# Mutations in a minibinder modelled against an AAA+ superfamily protein

The binder covered a sheet edge and an adjoining helix on its target, an AAA+ superfamily protein from Indibacter alkaliphilus, or possibly one domain of it. The surface presented backbone available for strand pairing, aromatic and aliphatic side chains, and charged residues in and around the flanking loops. All structures and effects on binding described here were model predictions, and none was tested at the bench.

Target sequence: MKIHFARGAVFENLILTEILKNELNQGQKPNVYYWRDNHQNVVDIIQEKNSKLIAYEIKSSETYHLDFLKGLKYIKKLAPDTTLKLIYAGELYQEREGIQIRNWKNLE

Starting minibinder, 72 residues: MSEGTRAIRRLIRAGRAARREIRRRYGEDAPVRVYLSKDDDTVRLRAVFRGRVVYYADSLEAADRLAEELEA

Computed backbone of the complex, before any changes:
């Protein structure tokens, strides 16, 4: 397995860990669910908080690519009232197609 | 609330019940992963512990039954 592939998985786990630490700091066990279908092995996280759904797509890339939104766009069509966040390693801070784009160091 | 959101919540209810039951049996720190998907006519819930699927549902109705059974 190439070093770059392993680095991507490591970064995604670090971001997942940070999300889980926020849940633990609120005195709750993590309520995260993985979205995985038969067509691809994708780390998309769905969280339920205060009766609302939050979906995260996590990418280790510093460079934004349009295909990063694919899974979140599917969730948007399926469940339009879900909060949708793309977390990555670049510096965009904006909203595109109802999807919040954030750096992993700034999850707010 | 949209039909899709209701479907995801039904899956989450079953997943939450499955995670709780696995942790009751194997300890509060048991590393349980719950996988969900819904596309076309396919629905999947899988609660995985130590690499094994311990609970599963392949329809929203099966997920409801699983949740009810484990919550009882």
């Amino acid at each position: 397995m190439k070093i770059h592939f392993a680095r991507g998985a490591v970064f995604e786990n670090l971001i997942l860990t940070e999300i889980l630490k926020n849940e633990l700091n609120q005195g709750q066990k993590p309520n995260v669910y993985y979205w995985r279908d038969n067509h691809q092995n994708v780390v998309d996280i769905i969280q339920e908080k205060n009766s609302k759904l939050i979906a995260y797509e996590i990418k280790s890339s510093e460079t934004y690519h349009l295909d990063f939104l694919k899974g979140l766009k599917y969730i948007k069509k399926l469940a339009p009232d879900t909060t949708l966040k793309l977390i990555y390693a670049g510096e965009l801070y904006q909203e595109r197609e109802g999807i919040q784009i954030r750096n992993w160091k700034n999850l707010e | 609330m949209s039909e899709g959101t209701r479907a995801i919540r039904r899956l989450i209810r079953a997943g939450r019940a499955a995670r709780r039951e696995i942790r009751r049996r194997y300890g509060e720190d048991a590393p349980v992963r719950v996988y969900l998907s819904k596309d076309d006519d396919t629905v999947r819930l899988r609660a995985v512990f130590r690499g094994r699927v311990v609970y599963y549902a392949d329809s929203l109705e099966a997920a409801d039954r699983l949740a009810e059974e484990l919550e009882a």

The binder's first strand paired with target Y34 and R36, while its first helix lay across target Y33, W35, E48, L53 and L78. A script chose the mutations, all in the binder. Each candidate was compared with the template, meaning the best design at that point.

## The paired strand and the early turns of the helix

Y35H made the binder less likely to bind, by the model. The tyrosine, on the paired strand, had rested against target Y34 and R36, whereas histidine reached only Y34. The smaller, more polar ring probably offered too little surface for the arginine to lie against. The starting design remained the template.

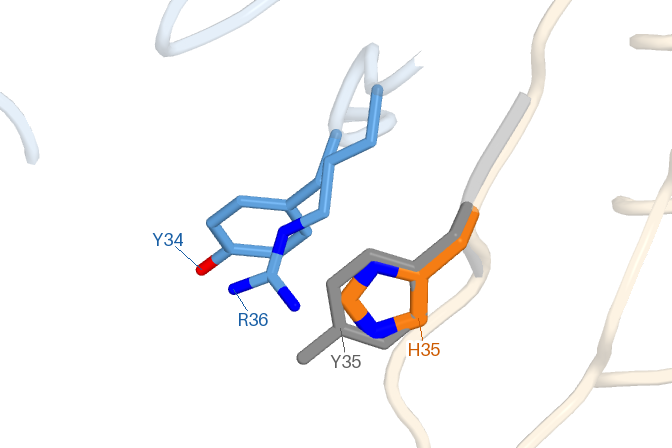
Y35H beside target Y34 and R36, with the old side chain in gray, the new one in orange and target residues in blue. In every panel, a dashed line is a polar contact in that particular model; the text counts only contacts that most of the models share.

G4H was far less likely to bind in the prediction. The glycine, near the start of the binder's helix, had only grazed target L78 and A79. Histidine pressed against L78, and binder S2 and T5 found new contacts nearby, but binder I8, R9 and K38 lost contacts with target L53, S51 and Y74, respectively. This suggested that the added bulk shifted the helix at the expense of the wider interface.

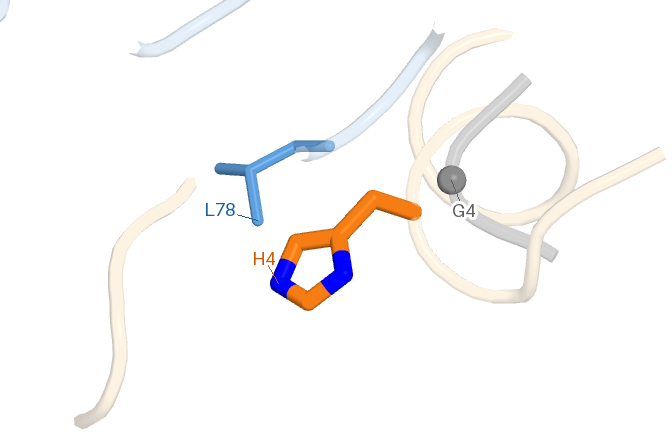
G4H beside target L78.

With R9Y, the modelled likelihood of binding was about unchanged. The helix arginine had formed a salt bridge with target E48 and both touched and hydrogen-bonded to S51. Tyrosine lay against target E48 and L53 and hydrogen-bonded to the backbone of S51 and K52. Elsewhere, binder T5 lost its hydrogen bond to target D81, and binder R16 its salt bridge to E48. Gains and losses appeared to cancel, and arginine was retained.

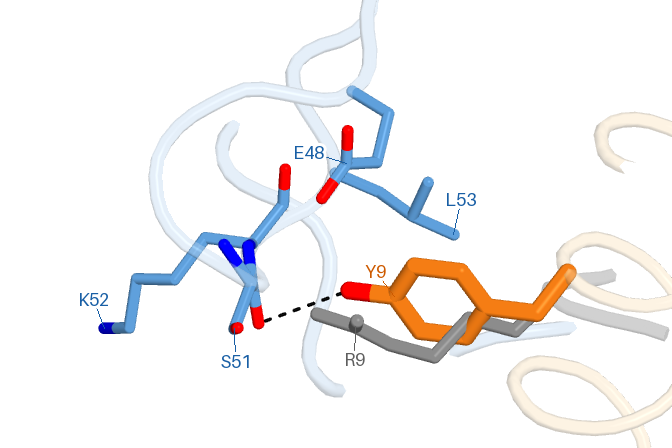
R9Y among target E48, S51, K52 and L53.

## The middle of the helix and the neighbouring sheet

The model rated I12V less likely to bind than the template. Valine still met target Y33 and E48, as isoleucine had, but binder R9 lost its salt bridge to E48 and its packing against target S51, and binder T5 lost its bond to target D81. Being one carbon shorter, valine may have filled the space less well and unsettled the preceding turns.

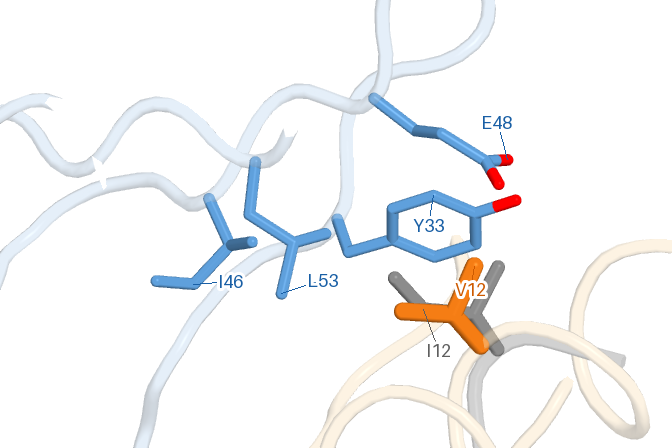
I12V with target Y33, I46, E48 and L53.

Y35F left the prediction essentially where it stood. Phenylalanine kept the tyrosine's contacts with target Y34 and R36, and binder R19 gained one with target N31. Read alongside the histidine result, this implied that the six-membered ring mattered and its hydroxyl was dispensable. The template kept tyrosine.

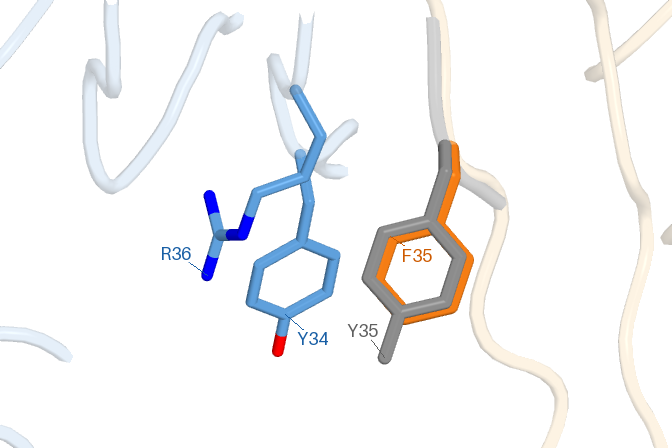
Y35F beside target Y34 and R36.

I12T lowered the computed likelihood of binding. Threonine stayed against target Y33 and added hydrogen bonds to Y33, through backbone, and to target E48, while binder S2 came to touch target P80. The polar additions apparently did not repay the loss of hydrophobic bulk. As with valine, a short side chain suited this position poorly.

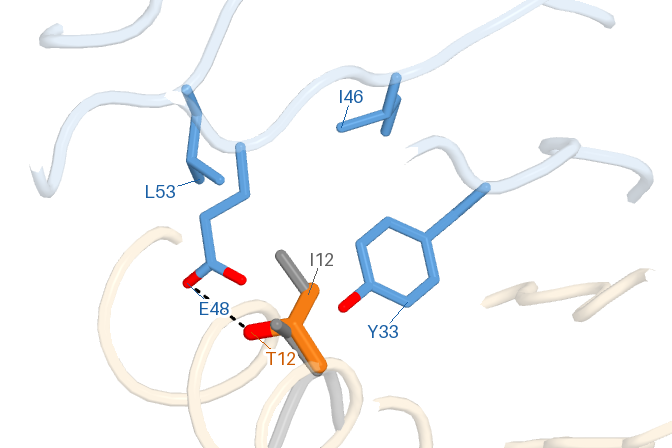
I12T with target Y33, I46, E48 and L53.

A candidate carrying I12M was about as likely to bind as the template, by the model. Methionine kept the packing on target Y33, added a backbone hydrogen bond to it, and reached target I46, Q47 and L53 in place of E48. Binder T5 also met L53. A long nonpolar side chain thus seemed an adequate substitute, although its wider reach brought no advantage and isoleucine stayed.

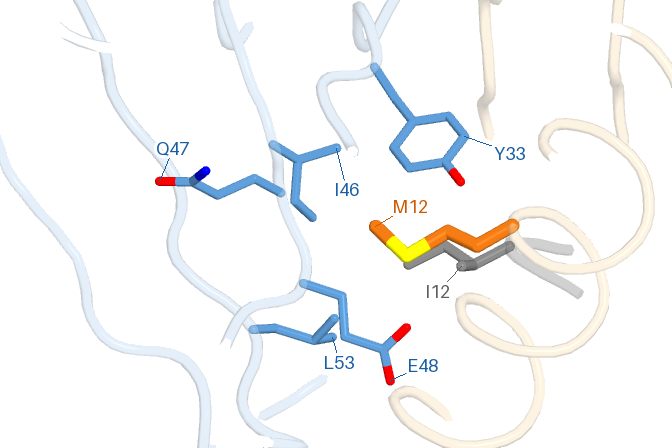
I12M among target Y33, I46, Q47, E48 and L53.

## The binder's sheet

V43A was more likely to bind, according to the model, and became the template. Neither valine nor alanine at this position in the binder's second strand made a lasting contact with the target. Elsewhere, binder S2 gained a hydrogen bond to target D81 and binder T5 settled against target L53, while binder S37 lost its bond to the backbone of target R36. The smaller side chain may have altered how the binder's helix sat on its own sheet, but the contacts did not establish a cause.

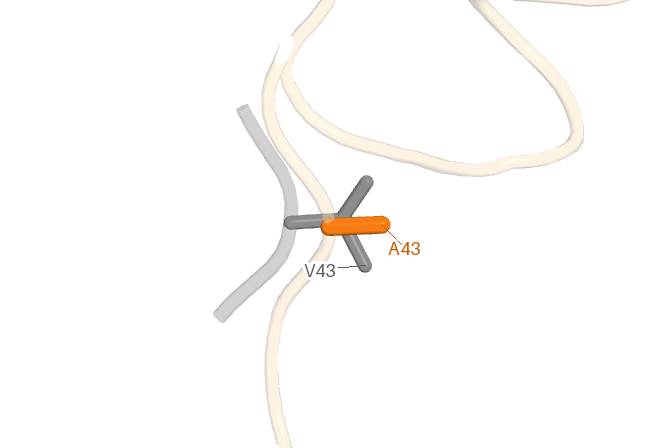
V43A, with no target residue near enough to be drawn.

On this new template, Y35V reduced the predicted chance of binding. Valine touched the same target residues as tyrosine, Y34 and R36, so the identity of the partners did not explain the decline. Valine generally suits strands, but it presumably lacked the broad, flat face that tyrosine and phenylalanine presented.

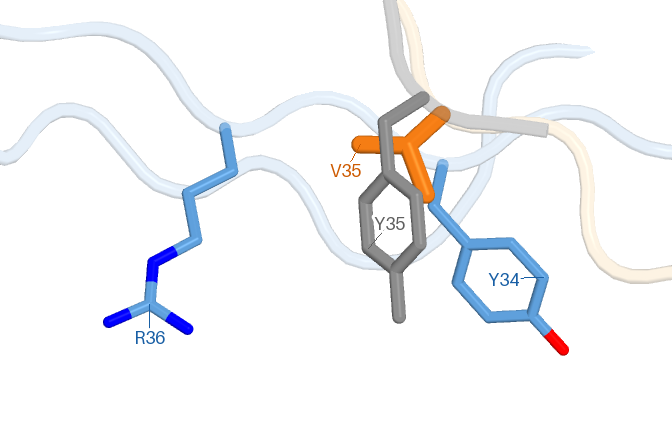
Y35V beside target Y34 and R36.

L36S made binding much less likely in the model, which could no longer place the binder with confidence. The leucine had lain against target Y33 and W35 while its backbone hydrogen-bonded to target Y34 and R36. Serine could in principle make the same backbone bonds, so the likely cause was the loss of nonpolar packing at the heart of the strand pair.

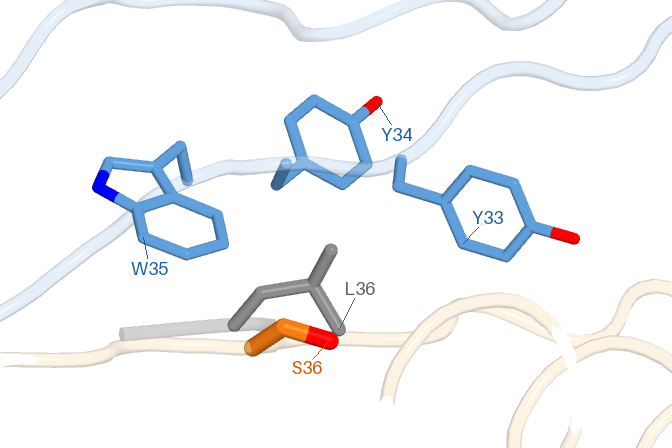
L36S with target Y33, Y34 and W35.

## The N-terminal loop and helix face

S2N had no appreciable effect on the modelled likelihood of binding and was not adopted. The loop serine had touched target P80 and hydrogen-bonded to D81 through both backbone and side chain. Asparagine only brushed the target stretch from L78 to D81, and binder T5 lost contact with target L53. These peripheral contacts therefore seemed to contribute little, which also cast doubt on them as the explanation for V43A.

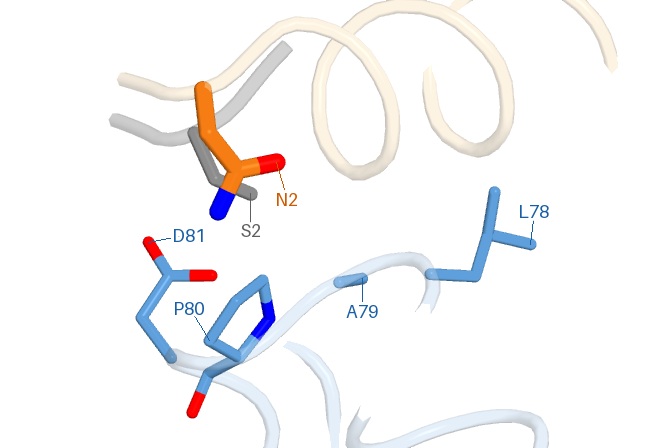
S2N near target L78, A79, P80 and D81.

For I12P, the predicted likelihood of binding fell steeply, and no reliable arrangement of the complex emerged. In this template the isoleucine had rested on target Y33. Proline lacks the amide hydrogen needed within a helix, so it probably distorted the binder's helix as well as removing the long nonpolar side chain.

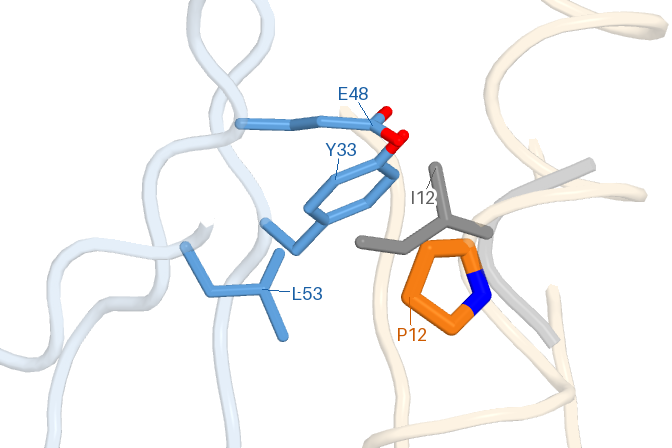
I12P with target Y33, E48 and L53.

I8Y was likewise far less likely to bind, by the model. The helix isoleucine had fitted among target W35, L53 and L78. Tyrosine kept W35 and L53 and reached target I46 and A79, but gave up L78. Binder S2 also lost its hydrogen bonds to target D81, and binder T5 its contact with L53. The ring was probably too large for this hydrophobic hollow and displaced the start of the helix.

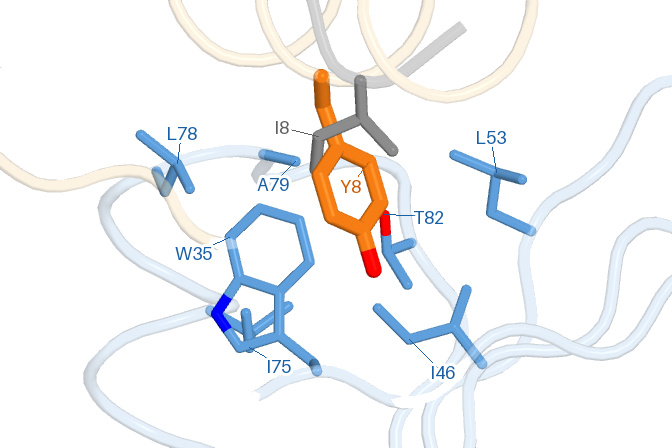
I8Y among target W35, I46, L53, I75, L78, A79 and T82.

## The ends of the paired strand

R33W came out less likely to bind in the prediction. Tryptophan lay against target Y34, as the arginine had. Binder E28 gained packing with target K29, and binder S2 lost its backbone hydrogen bond to target D81. These small changes did not clearly account for the result, though a flexible, charged side chain may have suited this end of the strand better than a rigid ring.

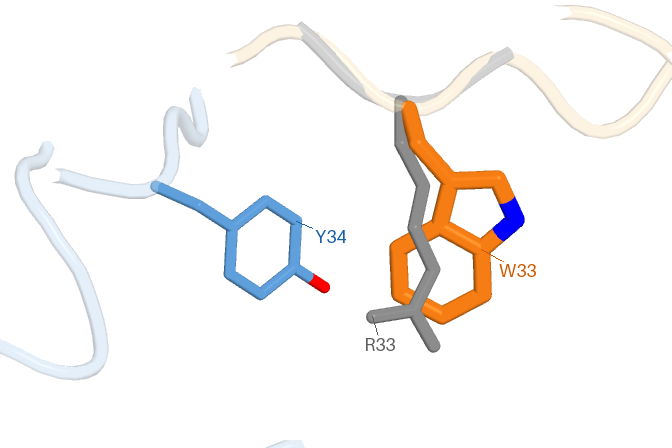
R33W beside target Y34.

The model judged K38I neither more nor less likely to bind, and lysine was kept. At the opposite end of the binder strand, isoleucine reproduced the lysine's packing against target W35 and L78 and its backbone hydrogen bond to target Y74. Lysine thus appeared to contribute through its hydrocarbon stem and backbone, with little need for its charge.

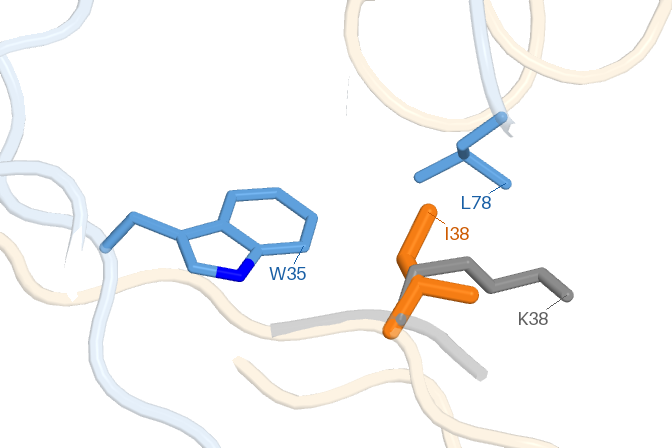
K38I beside target W35 and L78.

## The helix along the target's sheet

R19M made little difference to the computed chance of binding. The arginine, further along the binder's helix, had hydrogen-bonded to the backbone of target V32. Methionine gave up that bond and lay against target N31 and Y33 instead, apparently an even exchange.

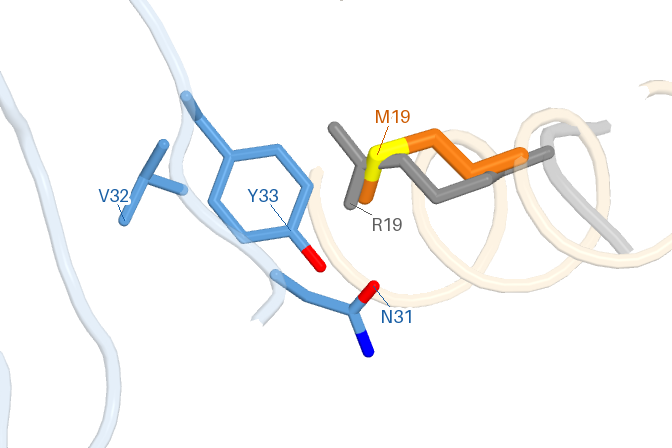
R19M near target N31, V32 and Y33.

R19K, too, was about as likely to bind as the template in the model. Lysine preserved the bond to the backbone of target V32, added one to N31 and touched Y33. The position seemed to accept long, flexible side chains with or without charge, and arginine remained.

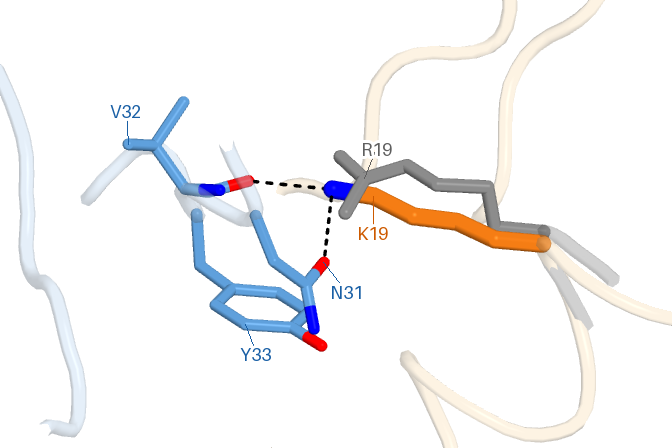
R19K near target N31, V32 and Y33.

G15E left the binder much less likely to bind, by the model, and without a well-defined position on the target. The helix glycine had made only glancing contact with target Y33. That light contact may have reflected a close approach with no room for a side chain, in which case glutamate would have forced both bulk and charge against the aromatic ring.

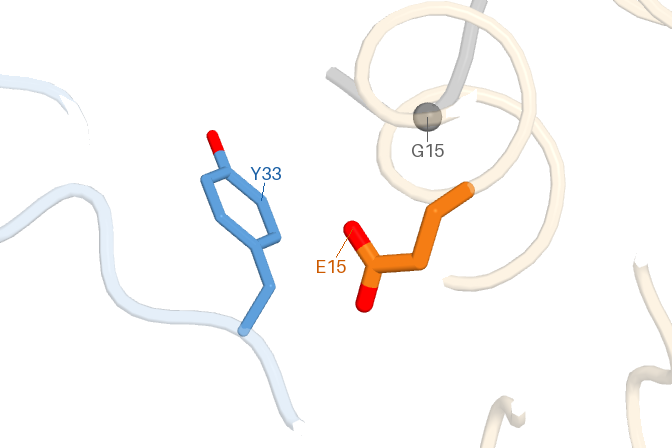
G15E beside target Y33.

R9L raised the predicted likelihood of binding and was carried forward. The arginine had touched target E48 and S51 and formed a salt bridge with E48, whereas leucine kept only the contact with S51. Fewer contacts did not in themselves explain the gain. Binder R16 still paired with target E48, so a second arginine may have been redundant, consistent with the neutral R9Y result. Leucine perhaps offered a compact, helix-compatible side chain that was less costly to fix in place.

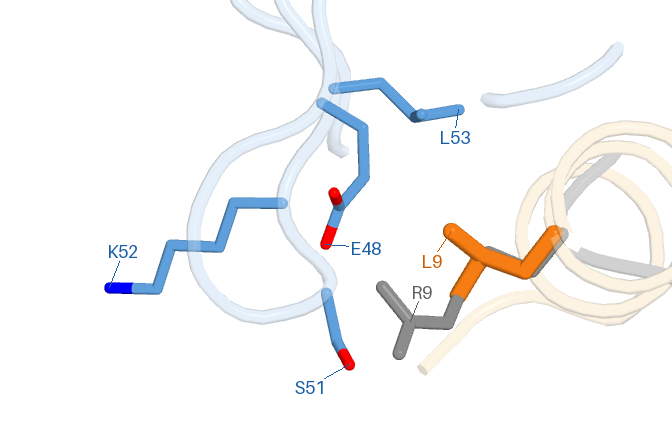
R9L among target E48, S51, K52 and L53.

## The resulting interface

The best design overall carried R9L+V43A. By the model, it was far more likely to bind than the starting design, and its interface was predicted with confidence.

Final sequence: MSEGTRAILRLIRAGRAARREIRRRYGEDAPVRVYLSKDDDTARLRAVFRGRVVYYADSLEAADRLAEELEA

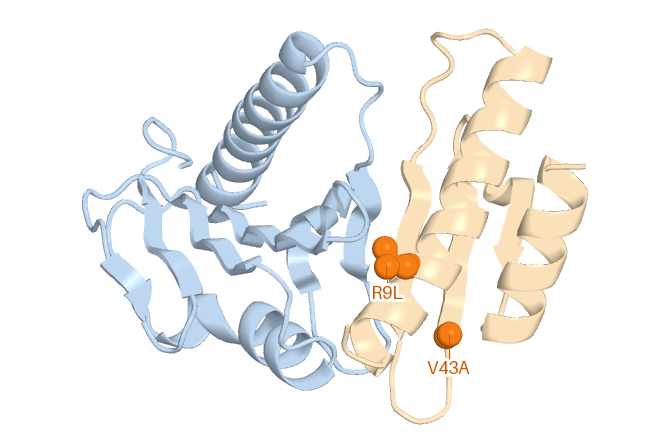
The final complex, with the target in pale blue, the binder in pale orange and side chains that differ from the start as orange spheres.

The predictions favored a binder strand paired through the backbone of V34 and L36 with target Y34 and R36. On that strand, they favored leucine at 36 against target Y33 and W35, tyrosine or phenylalanine at 35 across target Y34 and R36, and arginine over tryptophan at 33. On the binder helix, they favored isoleucine at 8 among target W35, L53 and L78, isoleucine or methionine at 12 against target Y33, and glycine at 4 and 15, although only one alternative to each glycine was examined.

Leucine was preferred at binder position 9, with R16 left to pair with target E48, and alanine at 43, away from the target. Binder positions 2, 19 and 38 tolerated the substitutions tried. The changes to avoid, according to the model, were added bulk at 4, 8 or 15, short side chains or proline at 12, a smaller side chain at 35, and a small polar one at 36. Overall, the predictions rewarded closely fitted nonpolar side chains around the strand pair more than additional hydrogen bonds or salt bridges.